The binder covers a surface of an NRDE family protein from a Calditrichota bacterium, where loops, helical segments and strands present a mix of hydrophobic and charged side chains.

Target sequence: MCTVTWIHRPGGYELCFNRDELKTRLIAHPPSIHREGRLHYIAPIDADAGGTWIGVNQFGITICLLNFYHAAMNRQLSAEDYTSRGLLVKSLLTHETLSDIFGQYSKAELRQFRPFKLLAIGPESAVQGLVWDGTNAEIARNPEPPLSSSSFLSEQVIEQRRRLFREIRAREGNASEALIDYHRSHFPEKGPFSVCMHREEAHTVSFSRVVVTAEHITFHYTSGAPCETPFLEPVSMARAAGG

Starting binder, a helical miniprotein of 94 residues: NEYKEIIDRLREEAPDNELIQKLLDELESAYDKLIEAAEKGLDSEDAADLIFYELESIDVLAELTGKSGEAEKIQQLKQILKDLSDDLENFQFF

Structure prediction before any mutation:
């Protein structure tokens, strides 16, 4: 059950992301700088099709993907070839500004993808969400953190996570450690319901922290649960002037 | 079907709890889809999403049933899902 949080800053933001996976999932490649024509971005790479669940481009736009498990319940299983949702993340990273980032996709274009939740954040105090359930797309303007991929029957877990976030923010304010402490949390106990998630069959496999300032973009990463795994060397690039 | 037999036992233990009954219905429906995926060799990404849904739902069920004698049945459901997950090979999440 992936979790994303963010704090706005003058000229930028900080965003944190816990990726939760089954233990059978291949280990992703850690973040590196990718250059594709005029597009420069920092992202980890999923070991399969070269897609990703999170990336930040040279303009300071971060796109992240969360699974939408409950929508999978309402679908008929099929042998159809779906386009990887990680390629949608990459295509959205071509944008220089946040405005209209999700408005370009018709329902017909979205049908190539399995259900998902996406979040887009930029340096100018705006956040957009997209929820695709396989039939309908809903755009959310300025959703509030935390955002998670949990199912509808985990409403108590979602509310616990929101309460914990409010409590940490009240105690720690705008400190960078507020988000890190949240994503390391074992509340109410180390297990299936904590933000740093631990099940026998699945756990938090990585933590990402994206820091965007007026001049720089920095990607911090743990290749393992943030509660027990040190950060790798951060990956940085200059922020390009854009919109 | 061993999974379904366990579900049926759990139904009998909380016949008047509408939330538990609804949750057990959803667990059984998701399991049927997972078996279909295994039998037909269908897309492992959909199966992975369903596995996560099932695991999350089983943990909710365990919370709702509390410290009763259902702990063994809960573990049996999880073990069947782990075995099914191993059989579906190359799970990917997105």
């Amino acid at each position: 059950m992936c979790t994303v949080t963010w704090i706005h800053r003058p000229g930028g933001y900080e965003l944190c992301f816990n990726r939760d996976e089954l233990k059978t999932r291949l280990i992703a490649h850690p973040p590196s700088i990718h250059r594709e024509g005029r597009l420069h971005y920092i992202a980890p790479i999923d070991a399969d099709a070269g897609g990703t669940w999170i990336g930040v481009n040279q303009f300071g736009i971060t796109i992240c993907l969360l699974n939408f498990y409950h929508a999978a319940m309402n679908r008929q299983l099929s042998a159809e070839d779906y386009t990887s949702r990680g390629l949608l993340v990459k295509s959205l990273l071509t944008h220089e500004t946040l405005s209209d980032i999700f408005g370009q996709y018709s329902k017909a274009e979205l049908r190539q993808f399995r259900p998902f939740k996406l979040l887009a954040i930029g340096p100018e105090s705006a956040v957009q969400g997209l929820v695709w359930d396989g039939t309908n797309a809903e755009i959310a303007r300025n959703p509030e953190p935390p955002l998670s991929s949990s199912s509808f029957l985990s409403e108590q877990v979602i509310e616990q996570r929101r309460r914990l976030f409010r409590e940490i923010r009240a105690r720690e304010g705008n400190a960078s450690e507020a988000l890190i402490d949240y994503h390391r949390s074992h509340f109410p106990e180390k297990g299936p319901f904590s933000v740093c998630m631990h099940r026998e069959e699945a756990h938090t496999v990585s933590f990402s922290r994206v820091v965007v300032t007026a001049e720089h973009i920095t990607f911090h990463y743990t290749s393992g649960a943030p509660c027990e795994t040190p950060f790798l060397e951060p990956v940085s690039m200059a922020r390009a002037a854009g919109g | 079907n061993e999974y379904k037999e366990i579900i049926d036992r759990l139904r009998e233990e909380a016949p008047d709890n509408e939330l538990i009954q609804k949750l057990l219905d959803e667990l059984e429906s998701a399991y049927d889809k997972l078996i279909e995926a295994a039998e037909k060799g269908l897309d492992s990404e959909d199966a992975a999403d369903l596995i996560f849904y099932e695991l999350e739902s089983i943990d909710v069920l365990a919370e709702l049933t509390g410290k009763s004698g259902e702990a063994e049945k809960i573990q049996q459901l999880k073990q069947i899902l782990k075995d099914l997950s191993d059989d579906l090979e190359n799970f990917q999440f997105f």

All structures and effects on binding described here are computed predictions, not measurements. Each variant is compared with the parent sequence, the best design up to that point.

## Variant 1

Problem: What do K33R in binder helix 2 and Q92D in helix 4 do?

Solution: Predicted binding is about the same, so neither is kept. Like lysine, R33 hydrogen-bonds to the backbone of target M73 and R75, though its packing moves from L77 to M73. Binder position 92 loses only a glancing contact with target D48.

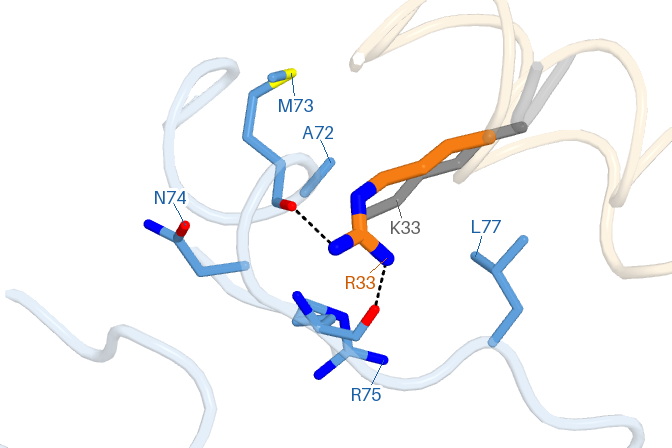
K33R beside target M73, R75 and L77, with the old side chain gray, the new one orange and target residues blue. Each close-up shows one of several predicted models, with close polar atoms joined by dashes; the description keeps to bonds found in a majority of the models.

## Variant 2

Problem: How do D43W, in the loop before helix 3, and E56H, within that helix, fare?

Solution: The variant ranks level with the parent sequence, which stays. W43 gives up a salt bridge to target R114, while H56 still hydrogen-bonds to target S151 and adds a bond to R199. The binder shifts, and gains and losses may cancel.

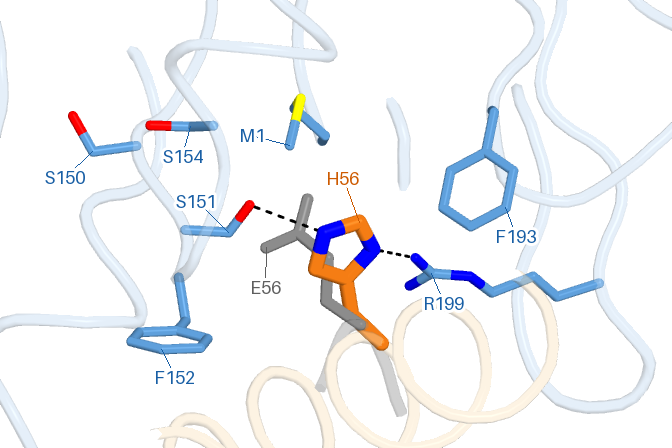
E56H among target M1, S151 and R199.

## Variant 3

Problem: What follows from A48Y and Y53F, both in helix 3?

Solution: The pair is predicted to improve binding and is carried forward. Y48 reaches target L22, where alanine made no lasting contact. F53, lacking the hydroxyl, stays against target H70 and M73 but trades Y69 and S151 for L153. Added hydrophobic contact at either site could explain the gain.

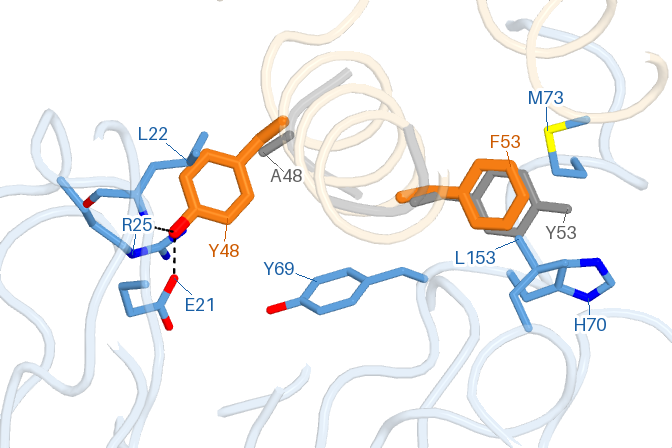
A48Y and Y53F with target L22, H70, M73 and L153.

## Variant 4

Problem: How does the binder respond to L19H and A30L in helix 2?

Solution: Predicted affinity decreases sharply, and both are discarded. No reliable bound arrangement emerges, so contacts cannot explain the drop. In the parent sequence, L19 has no steady target partner and A30 rests on target M73. Histidine might disturb the binder's fold, or leucine might crowd that methionine.

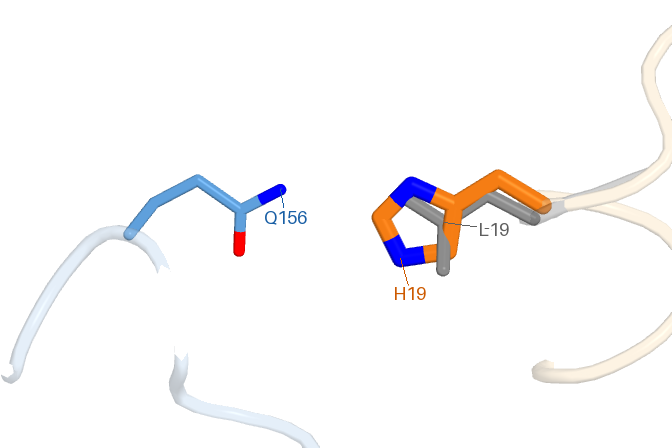
L19H near target Q156, overlaid on the pose of the parent sequence.

## Variant 5

Problem: What happens when helix 3 takes Y48E and the reversion F53Y?

Solution: The ranking hardly moves, and the parent sequence stands. E48 still touches target L22 and forms a salt bridge with R25, while Y53 exchanges target L153 for S151. Binder position 48 seems to accept either a ring or a long acidic side chain.

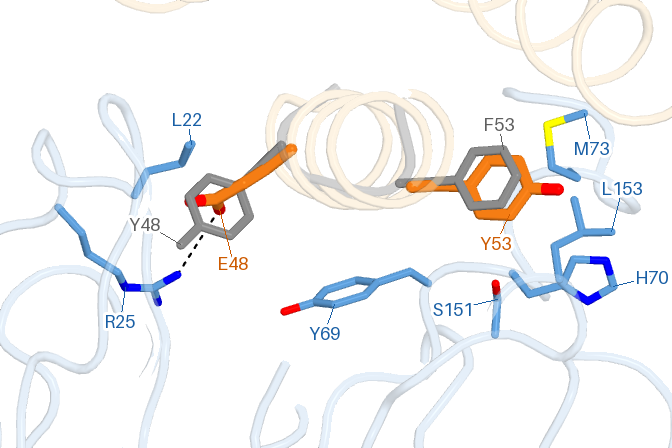
Y48E and F53Y with target L22, R25, S151 and L153.

## Variant 6

Problem: What is the effect of E26N with A30L in helix 2?

Solution: A large predicted loss rules the pair out. E26 lay against target F152 and A30 against target M73, but the variant cannot be placed with confidence. A30L is shared with variant 4, which casts suspicion on bulk there, although it is never tested alone.

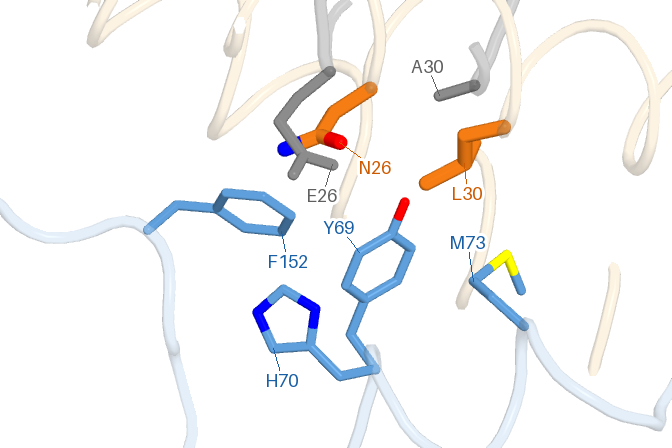
E26N and A30L near target M73 and F152.

## Variant 7

Problem: How does the loop mutation D43W combine with F53H in helix 3?

Solution: The variant is predicted to bind worse and is dropped. W43 again forfeits the salt bridge to target R114. The more polar H53 leaves target H70, M73 and L153 for Y69 and F152. Since D43W was tolerated in variant 2, histidine is the likelier cause, though the backgrounds differ.

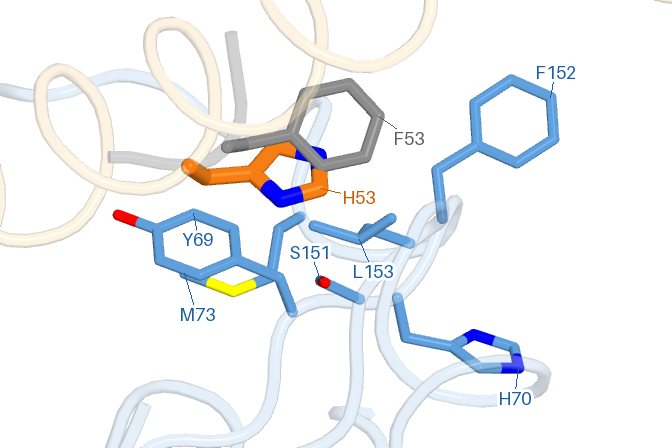
F53H among target Y69, H70, M73 and F152.

## Variant 8

Problem: What do L55Y in helix 3 and K82R in helix 4 change?

Solution: Predicted affinity increases, and both join the parent sequence. Y55 keeps leucine's contact with target E201 and extends to L22. R82 forms salt bridges with target E200 and E201, where lysine paired only with E200. The larger ring and arginine's broad charged group may each help by spanning neighbouring residues.

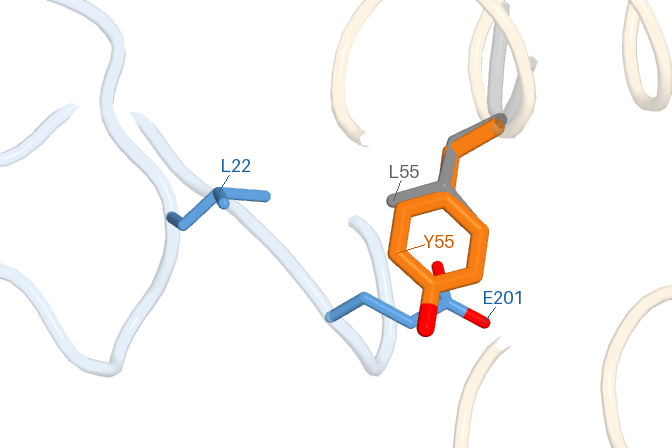
L55Y with target L22 and E201.

## Variant 9

Problem: What comes of L42T in the loop and L50V in helix 3?

Solution: Together they are predicted to impair binding, so both leucines stay. L42 lay on target L77 and A79, whereas threonine only grazes A79. V50 touches target Y69 in place of A72 and M73. These shorter, beta-branched side chains probably cover the hydrophobic patch less well.

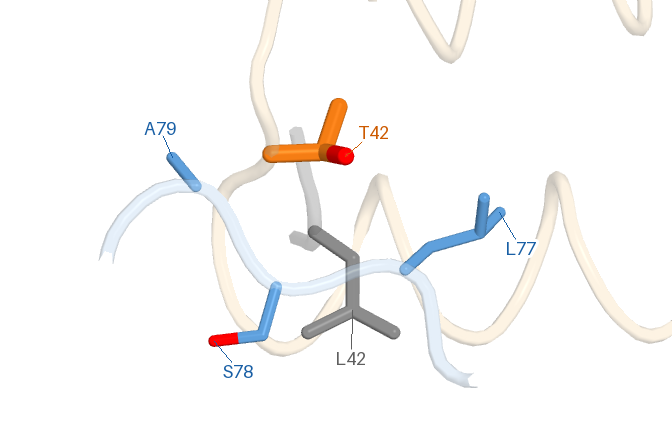
L42T beside target L77, S78 and A79.

## Variant 10

Problem: Where do L50M and Y55T, both in helix 3, leave the design?

Solution: It ranks far worse, and the mutations are set aside. L50 contacted target A72 and M73, and Y55 spanned target L22 and E201. The new complex is too uncertain to read, but threonine lacks the ring's reach, and methionine may fit differently from leucine.

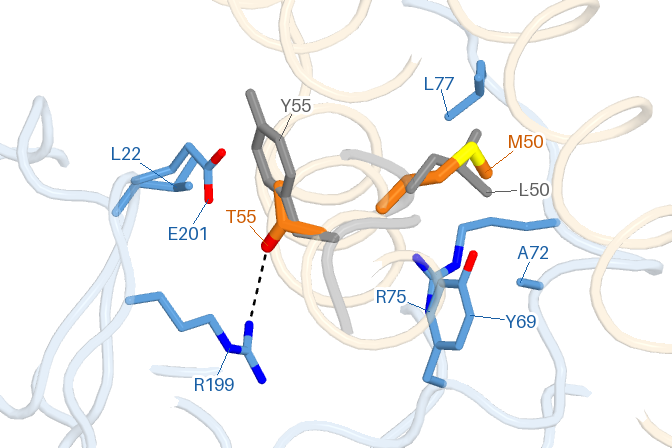
L50M and Y55T near target L22, A72 and E201.

## Variant 11

Problem: How do A37I in helix 2 and E56M in helix 3 affect binding?

Solution: They bring a predicted gain and are retained. I37 settles against target L77, which alanine hardly reached. E56 only brushed its neighbours in the parent sequence, whereas M56 nestles among target M1, Y69, F152 and R199. Both plausibly fill loosely packed space with nonpolar atoms, and the credit cannot be divided.

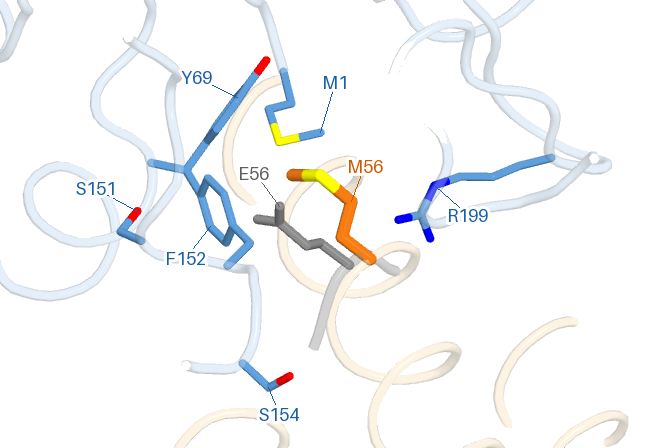
E56M among target M1, Y69, F152 and R199.

## Variant 12

Problem: D49E and V60L each add a carbon to a helix 3 side chain. What results?

Solution: The variant ranks better and becomes the parent sequence. E49 preserves the salt bridge to target R85 and the contact with Y69, and now hydrogen-bonds to N67. L60 meets target L153, where valine met F193. Extra reach may help at either position.

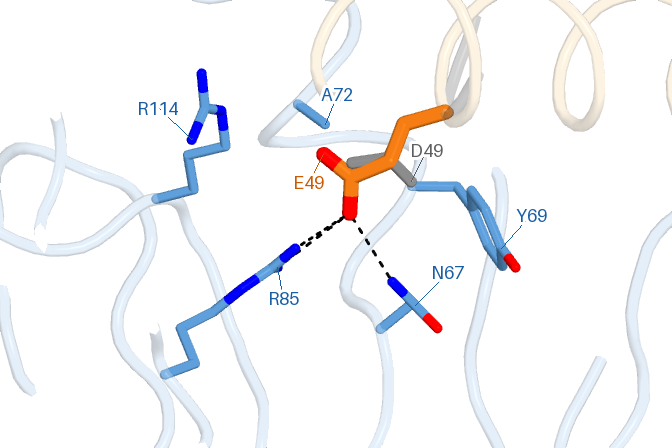
D49E with target N67, Y69 and R85.

## Variant 13

Problem: What happens with E26H in helix 2 and L50T in helix 3?

Solution: Binding is predicted to be much worse, and neither is adopted. Both original residues touched target M73, and E26 also touched target F152. Without a dependable model of the complex the cause is open, though a small polar threonine seems a poor partner for methionine.

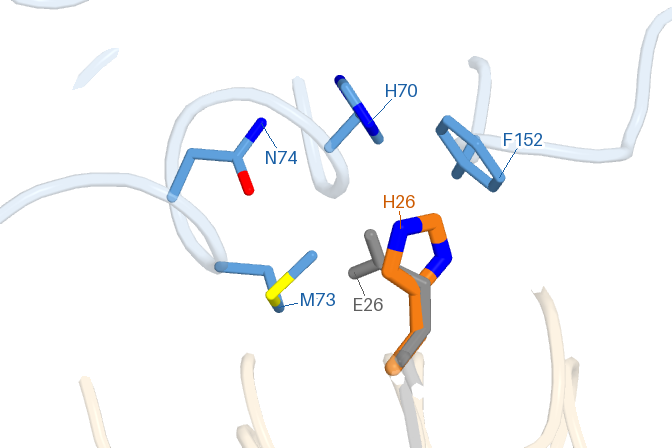
E26H near target M73 and F152, superimposed on the pose of the parent sequence.

## Variant 14

Problem: How do the charge reversal K22E in helix 2 and S57Q in helix 3 play out?

Solution: The predicted loss is large, so the parent sequence stays. K22 lay against target F152, while S57 had no stable target contact, and the variant's placement is uncertain. Glutamate may suit the aromatic ring less than lysine does, or glutamine may strain the binder's own packing.

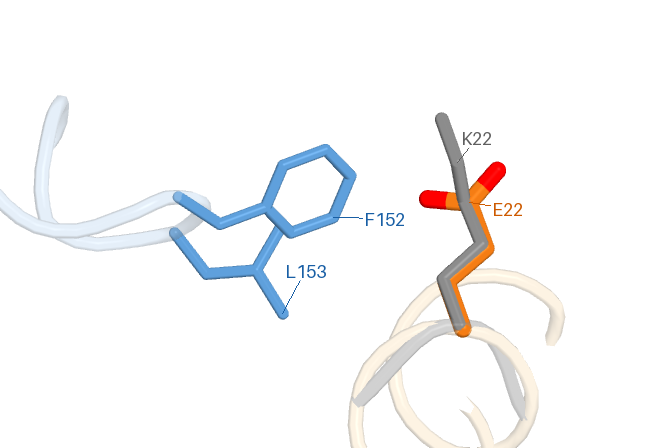
K22E near target F152 and L153, laid onto the pose of the parent sequence.

## Variant 15

Problem: What do E26R and E36D, both in helix 2, do?

Solution: They are predicted to impair binding severely and are discarded. E26 rested on target M73 and F152, and E36 on target L77, but no trustworthy new contacts are available. Every replacement of binder E26 accompanies a steep drop, suggesting that glutamate matters there, although another mutation is always present.

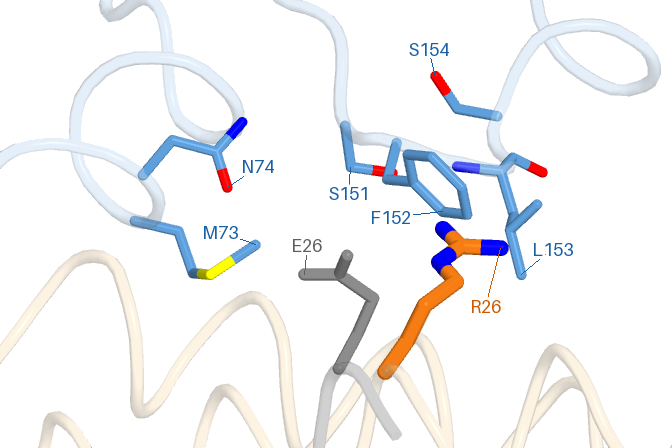
E26R near target M73 and F152, placed on the pose of the parent sequence.

## Variant 16

Problem: What follows from K33R in helix 2 with F52Y in helix 3?

Solution: Predicted affinity decreases greatly, and neither is kept. Y52 retains most of phenylalanine's neighbours but loses target M197 and hydrogen-bonds to the backbone of M1. The binder shifts, and R33 loses the bonds to the backbone of target M73 and R75, ending near the like-charged R114. K33R was tolerated in variant 1, so the added hydroxyl may drive the shift, but it is not tested separately.

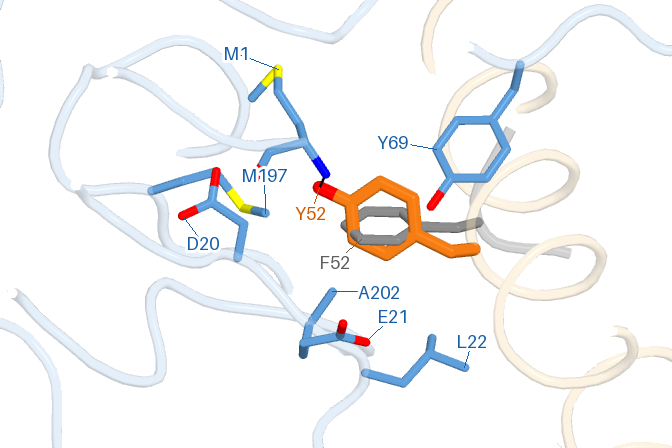
F52Y among target M1, D20, L22, Y69 and M197.

## The resulting design

Variant 12 is the best overall and ranks far better than the start. It carries A37I, A48Y, D49E, Y53F, L55Y, E56M, V60L and K82R, and its interface is predicted with confidence.

Final sequence: NEYKEIIDRLREEAPDNELIQKLLDELESAYDKLIEIAEKGLDSEDAYELIFFEYMSIDLLAELTGKSGEAEKIQQLKQILRDLSDDLENFQFF

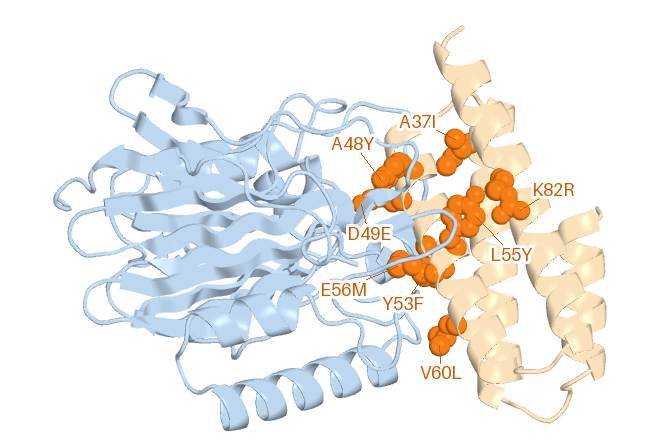
The final complex, with the target pale blue, the binder pale orange and side chains that differ from the start as orange spheres.

The predictions favor an interface built on binder helix 3, with large aromatic or hydrophobic side chains. Y48, F52 and Y55 gather around target L22, while binder L50 and F53 cover target M73. M56 meets target Y69 and R199, and binder L60 meets target L153. From outside that helix, I37 and L42 cover target L77, and binder K33 bonds to the nearby backbone.

The favored charges complement the target: acidic side chains at binder positions 46, 49 and 59 face target arginines, and binder R82 faces target E200 and E201.

Because the mutations come in pairs, the warnings are tentative. The predictions argue against replacing binder K22, E26 or L50, enlarging A30, shortening L42 or Y55, placing histidine at position 53, or adding a hydroxyl to F52.